The target is an XRE family transcriptional regulator from Paenibacillus, possibly just one domain of it.

Target sequence: MEEEEFYQWLGQYVKNIRKQRNKTQVEISSIFRLSRSSLANIETGRHRISCYTLYELLCALDHPFNDVLDSIPTLPK

Starting nanobody, numbered sequentially along the chain: DVQLVESGGGLVQPGGSLRLSCAASESLLDNSFWAWYRQGPGEQRELVAVILSDNKTLYADSVKGRFTISRDNAKNMVYLLMSNLRPEDTAVYYCNRLLNGPWGQGTQVTVSS

Here is the predicted structure of the unmutated complex.
């Protein structure tokens, strides 16, 4: 998986968690240091989220960071 | 929530073909990525094929050139066309939004002479 595809996947993963928590982008941006537009760009993979920002975002969504690692797609050789 | 129903599995001879289908309860337009996984007897579930939002496709090395993932957004369907099937392709096949769950019931594919 190339870098661009990885961040598109990570964005979709974060978006799914936010929706499972029934939170809007506005609601998350109001309690987190990101603007709504930055969150939207993260969720589409246009913004390449830093590791620390991802950690803070997952904490705000009450989602364990280890579950992300377990979900990273890996195509068998 | 999204409900996933896999179908199209069956018993087939080596060299045969099957087309698996995945019906999603929600619009595929809201999801950029779709995938097929499989789980053989006593094995862990493995990723087999991925289709991206721009319809680029990625495959496990063991199925390249034999399997084709596709989707039809108008019908909310994802497909896996399997050709030149081998006994090692025997597994329960699952579709997923590339989120490693939740899982449907899957569809059994058995390749045996």
């Amino acid at each position: 998986m190339e870098e661009e595809e990885f961040y598109q996947w990570l964005g979709q993963y974060v978006k799914n968690i936010r929706k499972q928590r029934n939170k809007t982008q506005v609601e998350i941006s109001s309690i987190f240091r990101l603007s709504r537009s930055s969150l939207a760009n993260i969720e589409t993979g246009r913004h390449r989220i830093s590791c620390y920002t991802l950690y803070e975002l997952l904490c705000a969504l009450d989602h364990p960071f280890n579950d992300v690692l377990d979900s990273i797609p890996t195509l068998p050789k | 929530d999204v409900q996933l129903v896999e179908s199209g599995g069956g018993l087939v001879q080596p060299g045969g073909s099957l087309r698996l289908s995945c019906a999603a309860s929600e619009s595929l337009l809201d999801n950029s990525f779709w995938a097929w996984y499989r789980q053989g007897p006593g094995e862990q579930r493995e990723l087999v094929a991925v289709i991206l939002s721009d319809n680029k496709t990625l495959y496990a090395d063991s199925v390249k050139g034999r399997f084709t993932i596709s989707r039809d957004n108008a019908k909310n369907m994802v497909y896996l066309l399997m050709s030149n099937l081998r006994p090692e392709d025997t597994a329960v096949y699952y579709c997923n939004r590339l989120l490693n769950g939740p899982w449907g019931q899957g569809t059994q594919v058995t390749v045996s002479s």

All structures and binding outcomes here are computed predictions, not measurements.

## Mutant 1

Problem: In the nanobody's CDR3, R97 hydrogen-bonds to target Q12 and N16, and N100 rests against target S71. How does R97K/N100T compare with the starting design, our reference?

Solution: It is predicted to bind far worse. No reliable pose emerges, leaving the cause open.

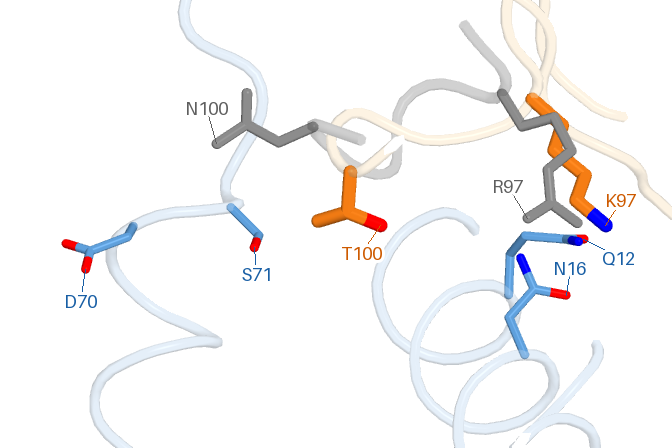
R97K/N100T near target Q12, N16 and S71, with old side chains gray, new ones orange and target residues blue. Each close-up shows one of several predicted models, with close polar atoms joined by dashes; the text follows the consensus of the predictions, so the two can differ.

## Mutant 2

Problem: CDR2's D54 has no steady partner. In CDR3, L98 touches target W9 and P73, L99 touches Q12, Y13 and N16, and N100 touches S71. What does D54L/L98P/L99T/N100G do?

Solution: Predicted affinity is far lower, with no dependable pose. Proline lacks a backbone NH, which may cost position 98 its hydrogen bond to target W9.

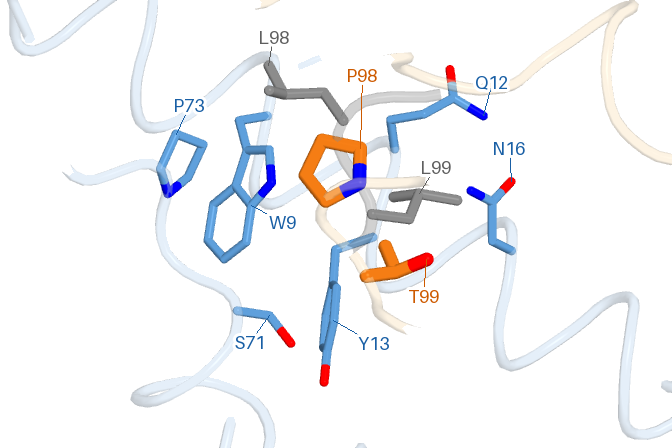
L98P/L99T near target W9, Y13 and P73.

## Mutant 3

Problem: What if R97N/N100P replaces the CDR3 residues that meet target Q12, N16 and S71?

Solution: The mutant is predicted to bind far better and becomes the reference. P100 lies against target Y13, while N97 has no steady partner and binder F33 loses its backbone bond to Q12. Proline may stiffen the loop while offering the aromatic ring a nonpolar surface, though neither swap is tested alone.

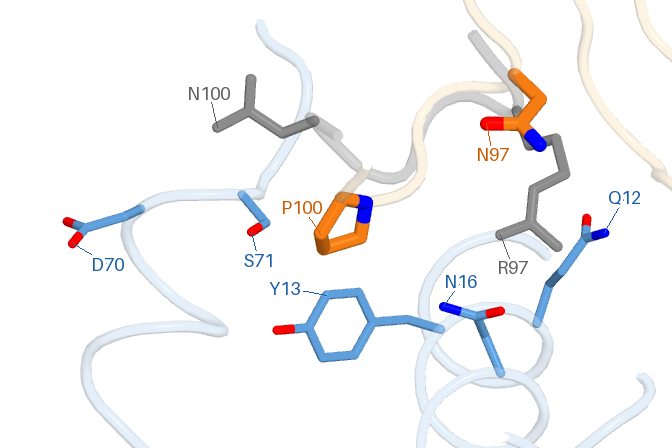
R97N/N100P near target Q12, Y13 and N16.

## Mutant 4

Problem: In CDR1, N31 hydrogen-bonds to target Q12, and F33 covers Q8 and W9. CDR2's L52 touches target E5, and P100 touches Y13. How does N31I/F33V/L52F/P100G fare?

Solution: The predicted effect is strongly negative. V33 adds target Q12 and F52 adds M1, but I31 cannot form the side-chain hydrogen bond and G100 leaves Y13. Those losses, and a floppier loop, may outweigh the gains.

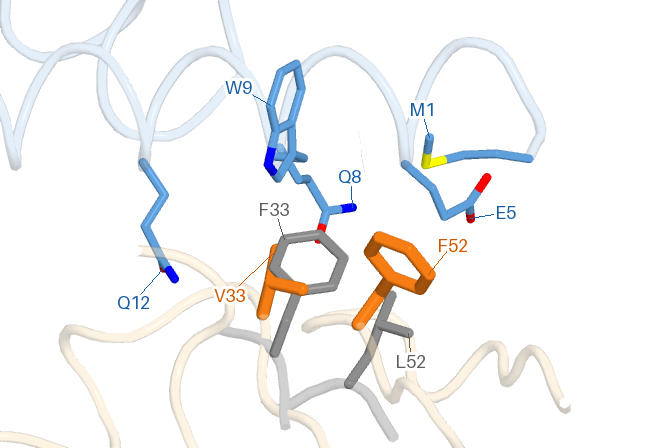
F33V/L52F near target M1, E5 and W9.

## Mutant 5

Problem: N31 bonds to target Q12, CDR2's L58 and Y59 respectively touch and graze target L75, and L98 meets W9 and P73. What about N31L/L58R/Y59M/L98V?

Solution: It is predicted to destabilize the complex greatly, and its placement is uncertain. Arginine's charge may sit poorly beside nonpolar target L75.

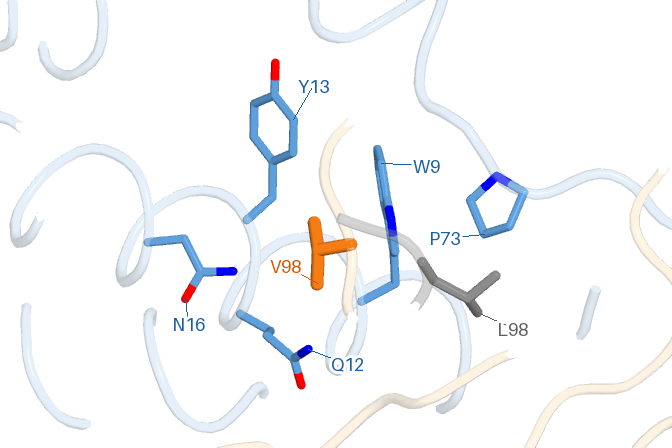
L98V near target W9 and P73.

## Mutant 6

Problem: CDR2's K56 forms a salt bridge with target E5, while F33 and L98 flank W9 and P100 meets Y13. What follows from F33V/K56R/L98P/P100G?

Solution: Predicted affinity falls sharply, with no trustworthy pose. Arginine keeps the charge, so disturbed packing around target W9 and Y13 seems the likelier cause.

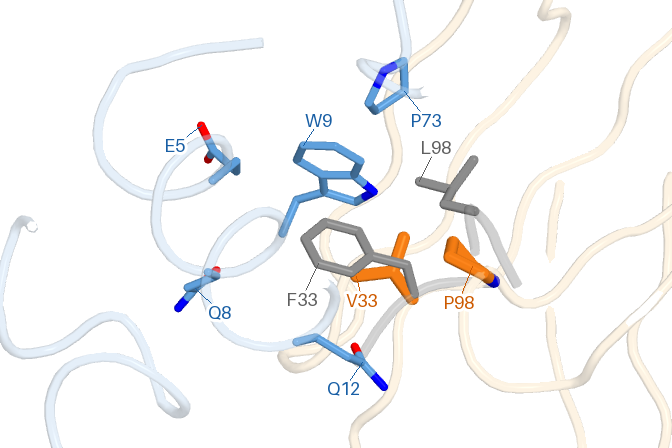
F33V/L98P, laid onto the reference pose, near target Q8, W9 and P73.

## Mutant 7

Problem: N31 bonds to target Q12, CDR2's V50 grazes L75, L52 touches E5, and L99 spans Q12, Y13 and N16. How does the bulkier N31F/V50I/L52F/L99W do?

Solution: It is predicted to bind worse. F31 reaches target Q12 and K15, F52 adds M1, and W99 meets W9, Y13 and S71. However, the pose shifts, and binder S32 and L98 lose hydrogen bonds to Q12 and W9 respectively. The bulk may displace the loops.

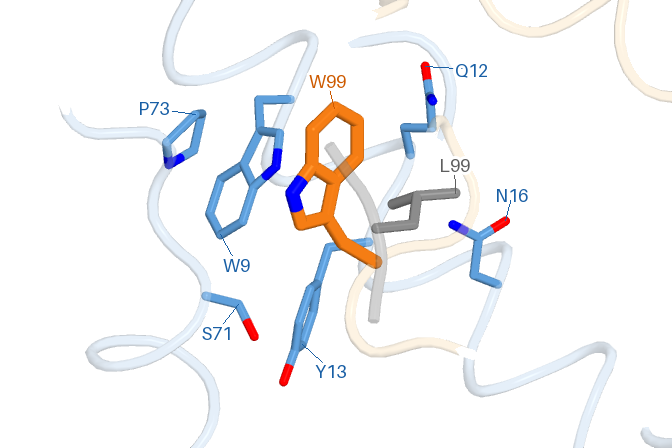
L99W near target W9, Y13 and S71.

## Mutant 8

Problem: L52 touches target E5, and L98 nestles against W9 and P73. What is the effect of L52F/L98I?

Solution: The predicted effect is negative. F52 gains target M1, but the nanobody shifts and I98 only brushes N16 and Q20. Isoleucine branches next to the backbone, which may fit poorly here.

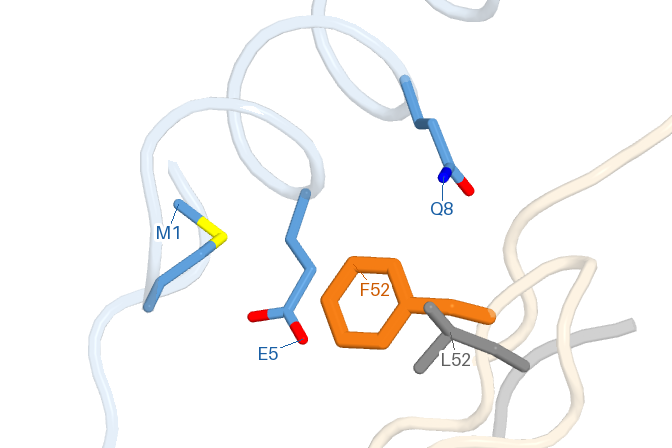
L52F near target M1, E5 and Q8.

## Mutant 9

Problem: CDR1's S32 hydrogen-bonds to target Q12, F33 and L98 flank W9, and L99 spans Q12, Y13 and N16. How does S32L/F33Y/L98F/L99V compare?

Solution: It is predicted to bind much worse. Y33 and F98 still touch target W9, but L32 bonds to Q12 only through its backbone, F98 lacks the backbone bond to W9, and V99 keeps only N16. New polar contacts elsewhere apparently fail to compensate.

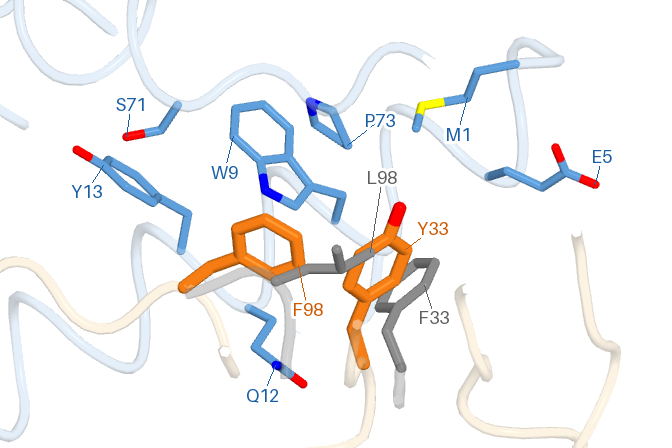
F33Y/L98F near target W9, Q12 and P73.

## Mutant 10

Problem: V50 grazes target L75, and L58 rests on it. What happens with V50Y/L58Y?

Solution: Predicted affinity is far lower. Y50 hydrogen-bonds to target E5 and touches P73 and L75, while Y58 meets E5. Binder K56 loses its salt bridge and P100 leaves target Y13, so the paired rings may crowd the interface.

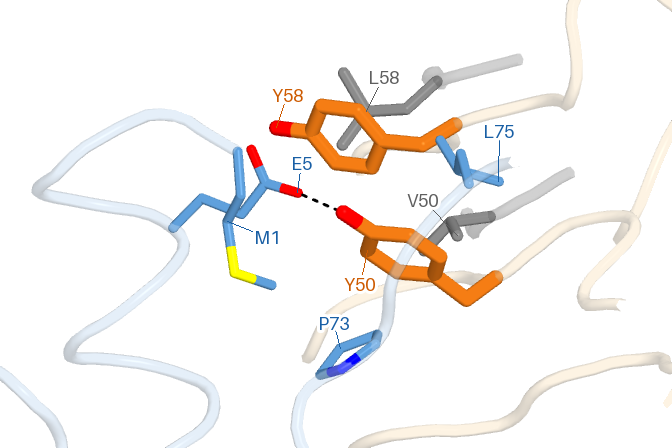
V50Y/L58Y near target E5, P73 and L75.

## Mutant 11

Problem: CDR1's D30 grazes target Q12 and S32 bonds to it, while Y59 brushes L75 and P100 meets Y13. What does D30N/S32N/Y59P/P100I bring?

Solution: The swaps are predicted to destabilize the complex severely. Without a credible pose, no single one can be blamed.

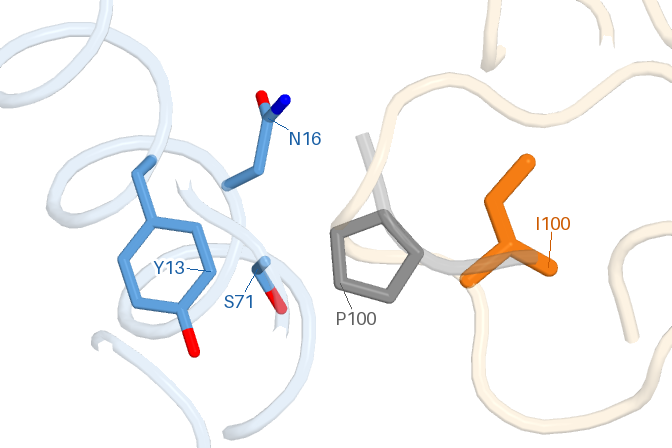
P100I near target Y13, N16 and S71.

## Mutant 12

Problem: F33 covers target Q8 and W9, and Y59 skims L75. How does F33S/Y59T fare?

Solution: It is predicted to bind far worse and has no settled pose. Serine probably cannot replace a ring against target W9, though Y59T may also contribute.

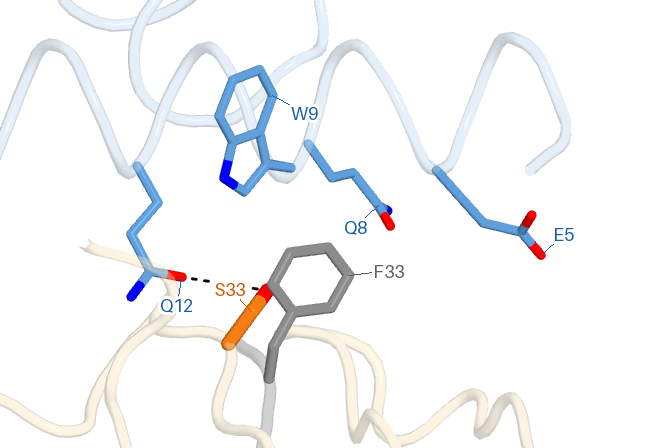
F33S near target Q8 and W9.

## Mutant 13

Problem: L52 touches target E5, L58 touches L75, L98 meets W9 and P73, and L99 spans Q12, Y13 and N16. What about L52F/L58Y/L98A/L99N?

Solution: Predicted affinity is higher, making this the reference. In a shifted pose, F52 covers target M1, E5 and Q8, while Y58 touches M1 and L75 and hydrogen-bonds to E5. A98 tucks against target Q12 and Y13, its backbone bonding to N16, and N99 bonds to Q20. Binder E26 gains a salt bridge to K19.

L52F and L58Y each appeared in losing mutants, so context matters. A slimmer CDR3 may let the nanobody settle where both rings fit.

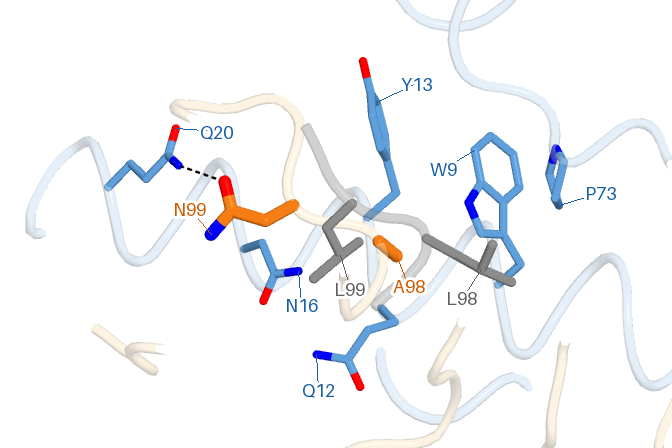
L98A/L99N near target Y13, N16 and Q20.

## Mutant 14

Problem: F33 now meets target W9 and P73. In CDR2, F52 and Y58 share target M1 and E5, and S53 hydrogen-bonds to Q8. What does F33Y/F52L/S53T/Y58F do?

Solution: The predicted effect is strongly negative, with no reliable pose. One possible cost is that F58 lacks the hydroxyl for bonding to target E5.

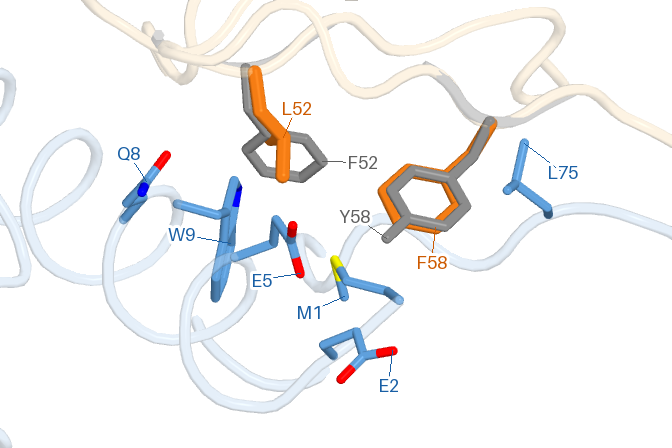
F52L/Y58F, laid onto the reference pose, near target M1, E5 and L75.

## Mutant 15

Problem: F52 covers target M1, E5 and Q8, D54 sits near the like-charged E4 and E5, Y59 grazes L75, and N99 bonds to Q20. How does F52Y/D54E/Y59L/N99L compare?

Solution: It is predicted to bind much worse. Y52 trades target M1 for E4, E54 and L59 have no steady partners, and L99 touches N16. Losing the Q20 bond and binder E26's salt bridge may outweigh the easing of charge repulsion.

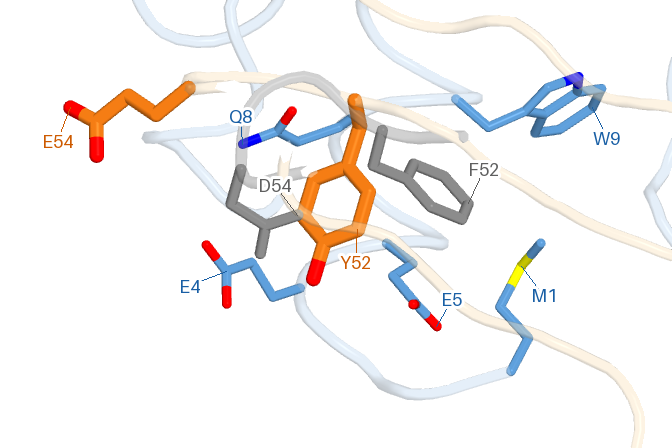
F52Y/D54E near target M1, E4 and E5.

## Mutant 16

Problem: Y58 engages target M1, E5 and L75, and A98 sits against Q12 and Y13. What follows from Y58T/A98S?

Solution: Predicted affinity drops steeply. S98 keeps alanine's contacts and adds a hydrogen bond to target W9's backbone, but T58 hardly reaches E5 or L75, and binder F52 loses M1. The missing ring is the likelier cause.

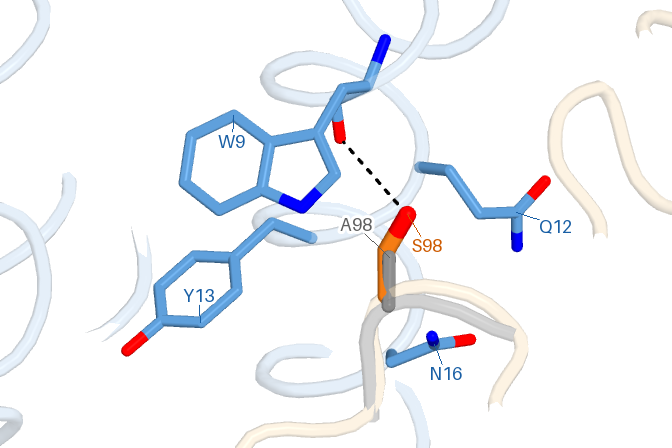
A98S near target W9, Q12 and Y13.

## Mutant 17

Problem: D54 lies near target E4 and E5, Y59 skims L75, A98 meets Q12 and Y13, and P100 now spans Y13, I17 and H63. What about D54F/Y59P/A98T/P100T?

Solution: It is predicted to destabilize the complex greatly. F54 finds no partner, T98 hydrogen-bonds to target N16, and T100 keeps only Y13. Reduced packing at 100 may matter, as may a proline straining CDR2.

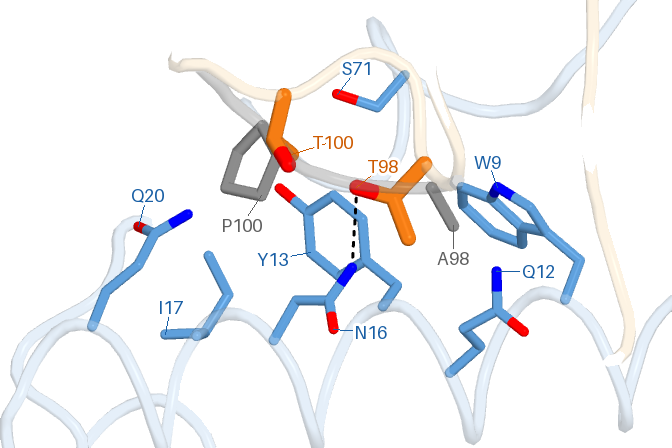
A98T/P100T near target Y13, N16 and I17.

## Mutant 18

Problem: F52 covers target M1, E5 and Q8, and K56 pairs with E5. How does F52L/K56L do?

Solution: It is predicted to bind far worse. L52 misses target M1, L56 merely brushes E4, and binder Y58 loses L75. This acidic patch probably favors lysine's positive charge.

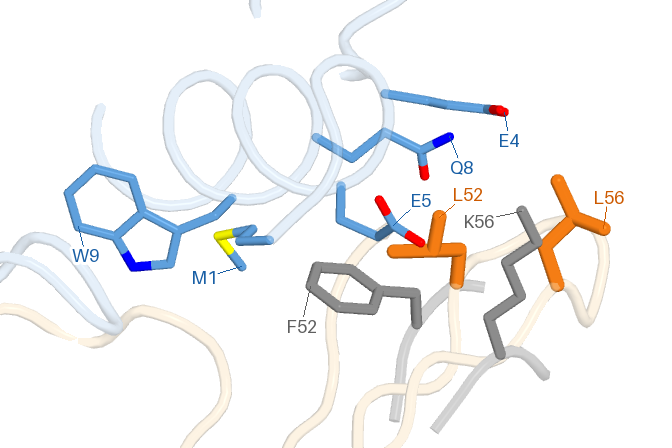
F52L/K56L near target M1, E4 and E5.

## Mutant 19

Problem: F52 lies across target M1, E5 and Q8, and N99 bonds to Q20. What is the effect of F52M/N99V?

Solution: The predicted effect is strongly negative. M52 keeps target E5 and Q8 but loses M1, V99 cannot make the side-chain bond to Q20, and binder Y58 leaves M1 and L75. The two rings may support each other.

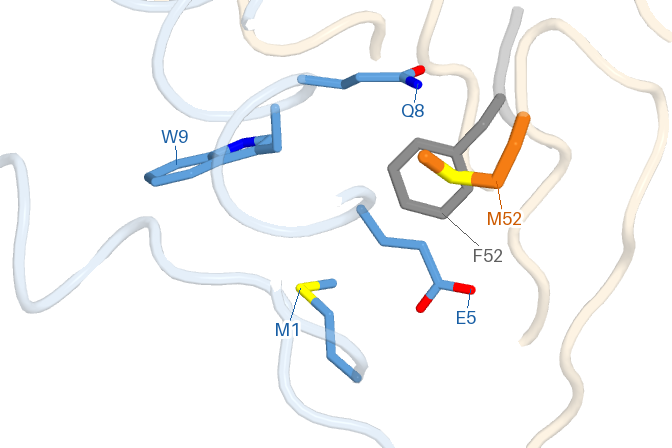
F52M near target M1, E5 and Q8.

## What this target wants

The best design is mutant 13, carrying L52F/L58Y/R97N/L98A/L99N/N100P. It is predicted to bind far better than the start, with moderate confidence in its interface.

Final sequence: DVQLVESGGGLVQPGGSLRLSCAASESLLDNSFWAWYRQGPGEQRELVAVIFSDNKTYYADSVKGRFTISRDNAKNMVYLLMSNLRPEDTAVYYCNNANPGPWGQGTQVTVSS

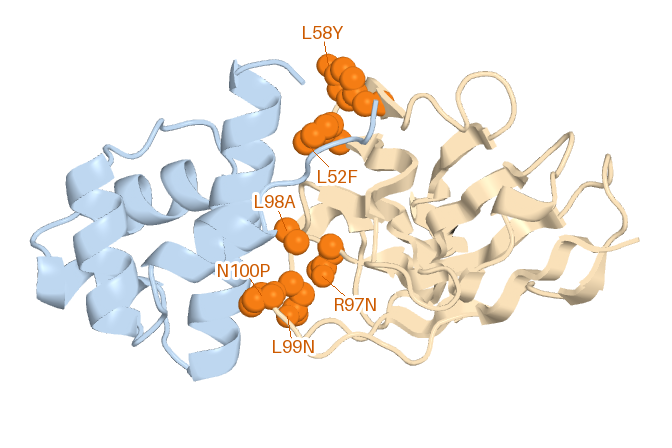
The final complex, with the target pale blue, the binder pale orange and changed side chains as orange spheres.

The predictions favor aromatic F52 and Y58 around target M1 and E5, with positive K56 beside E5. In CDR1, they favor polar N31 and S32 at target Q12, and F33 against W9 and P73. In CDR3, they favor a compact run: N97 and small A98 bonding through their backbones to target N16, polar N99 reaching Q20, and P100 against Y13, I17 and H63. Unchanged framework residues E46, L47, A60 and D61 hold the target's tail, P73 to K77.

The predictions argue against shrinking the rings at 33, 52 or 58, removing the charge at 56, placing proline or a branched side chain at 98, and replacing P100. Every mutant changes several residues, so these preferences are inferences that hold best in combination.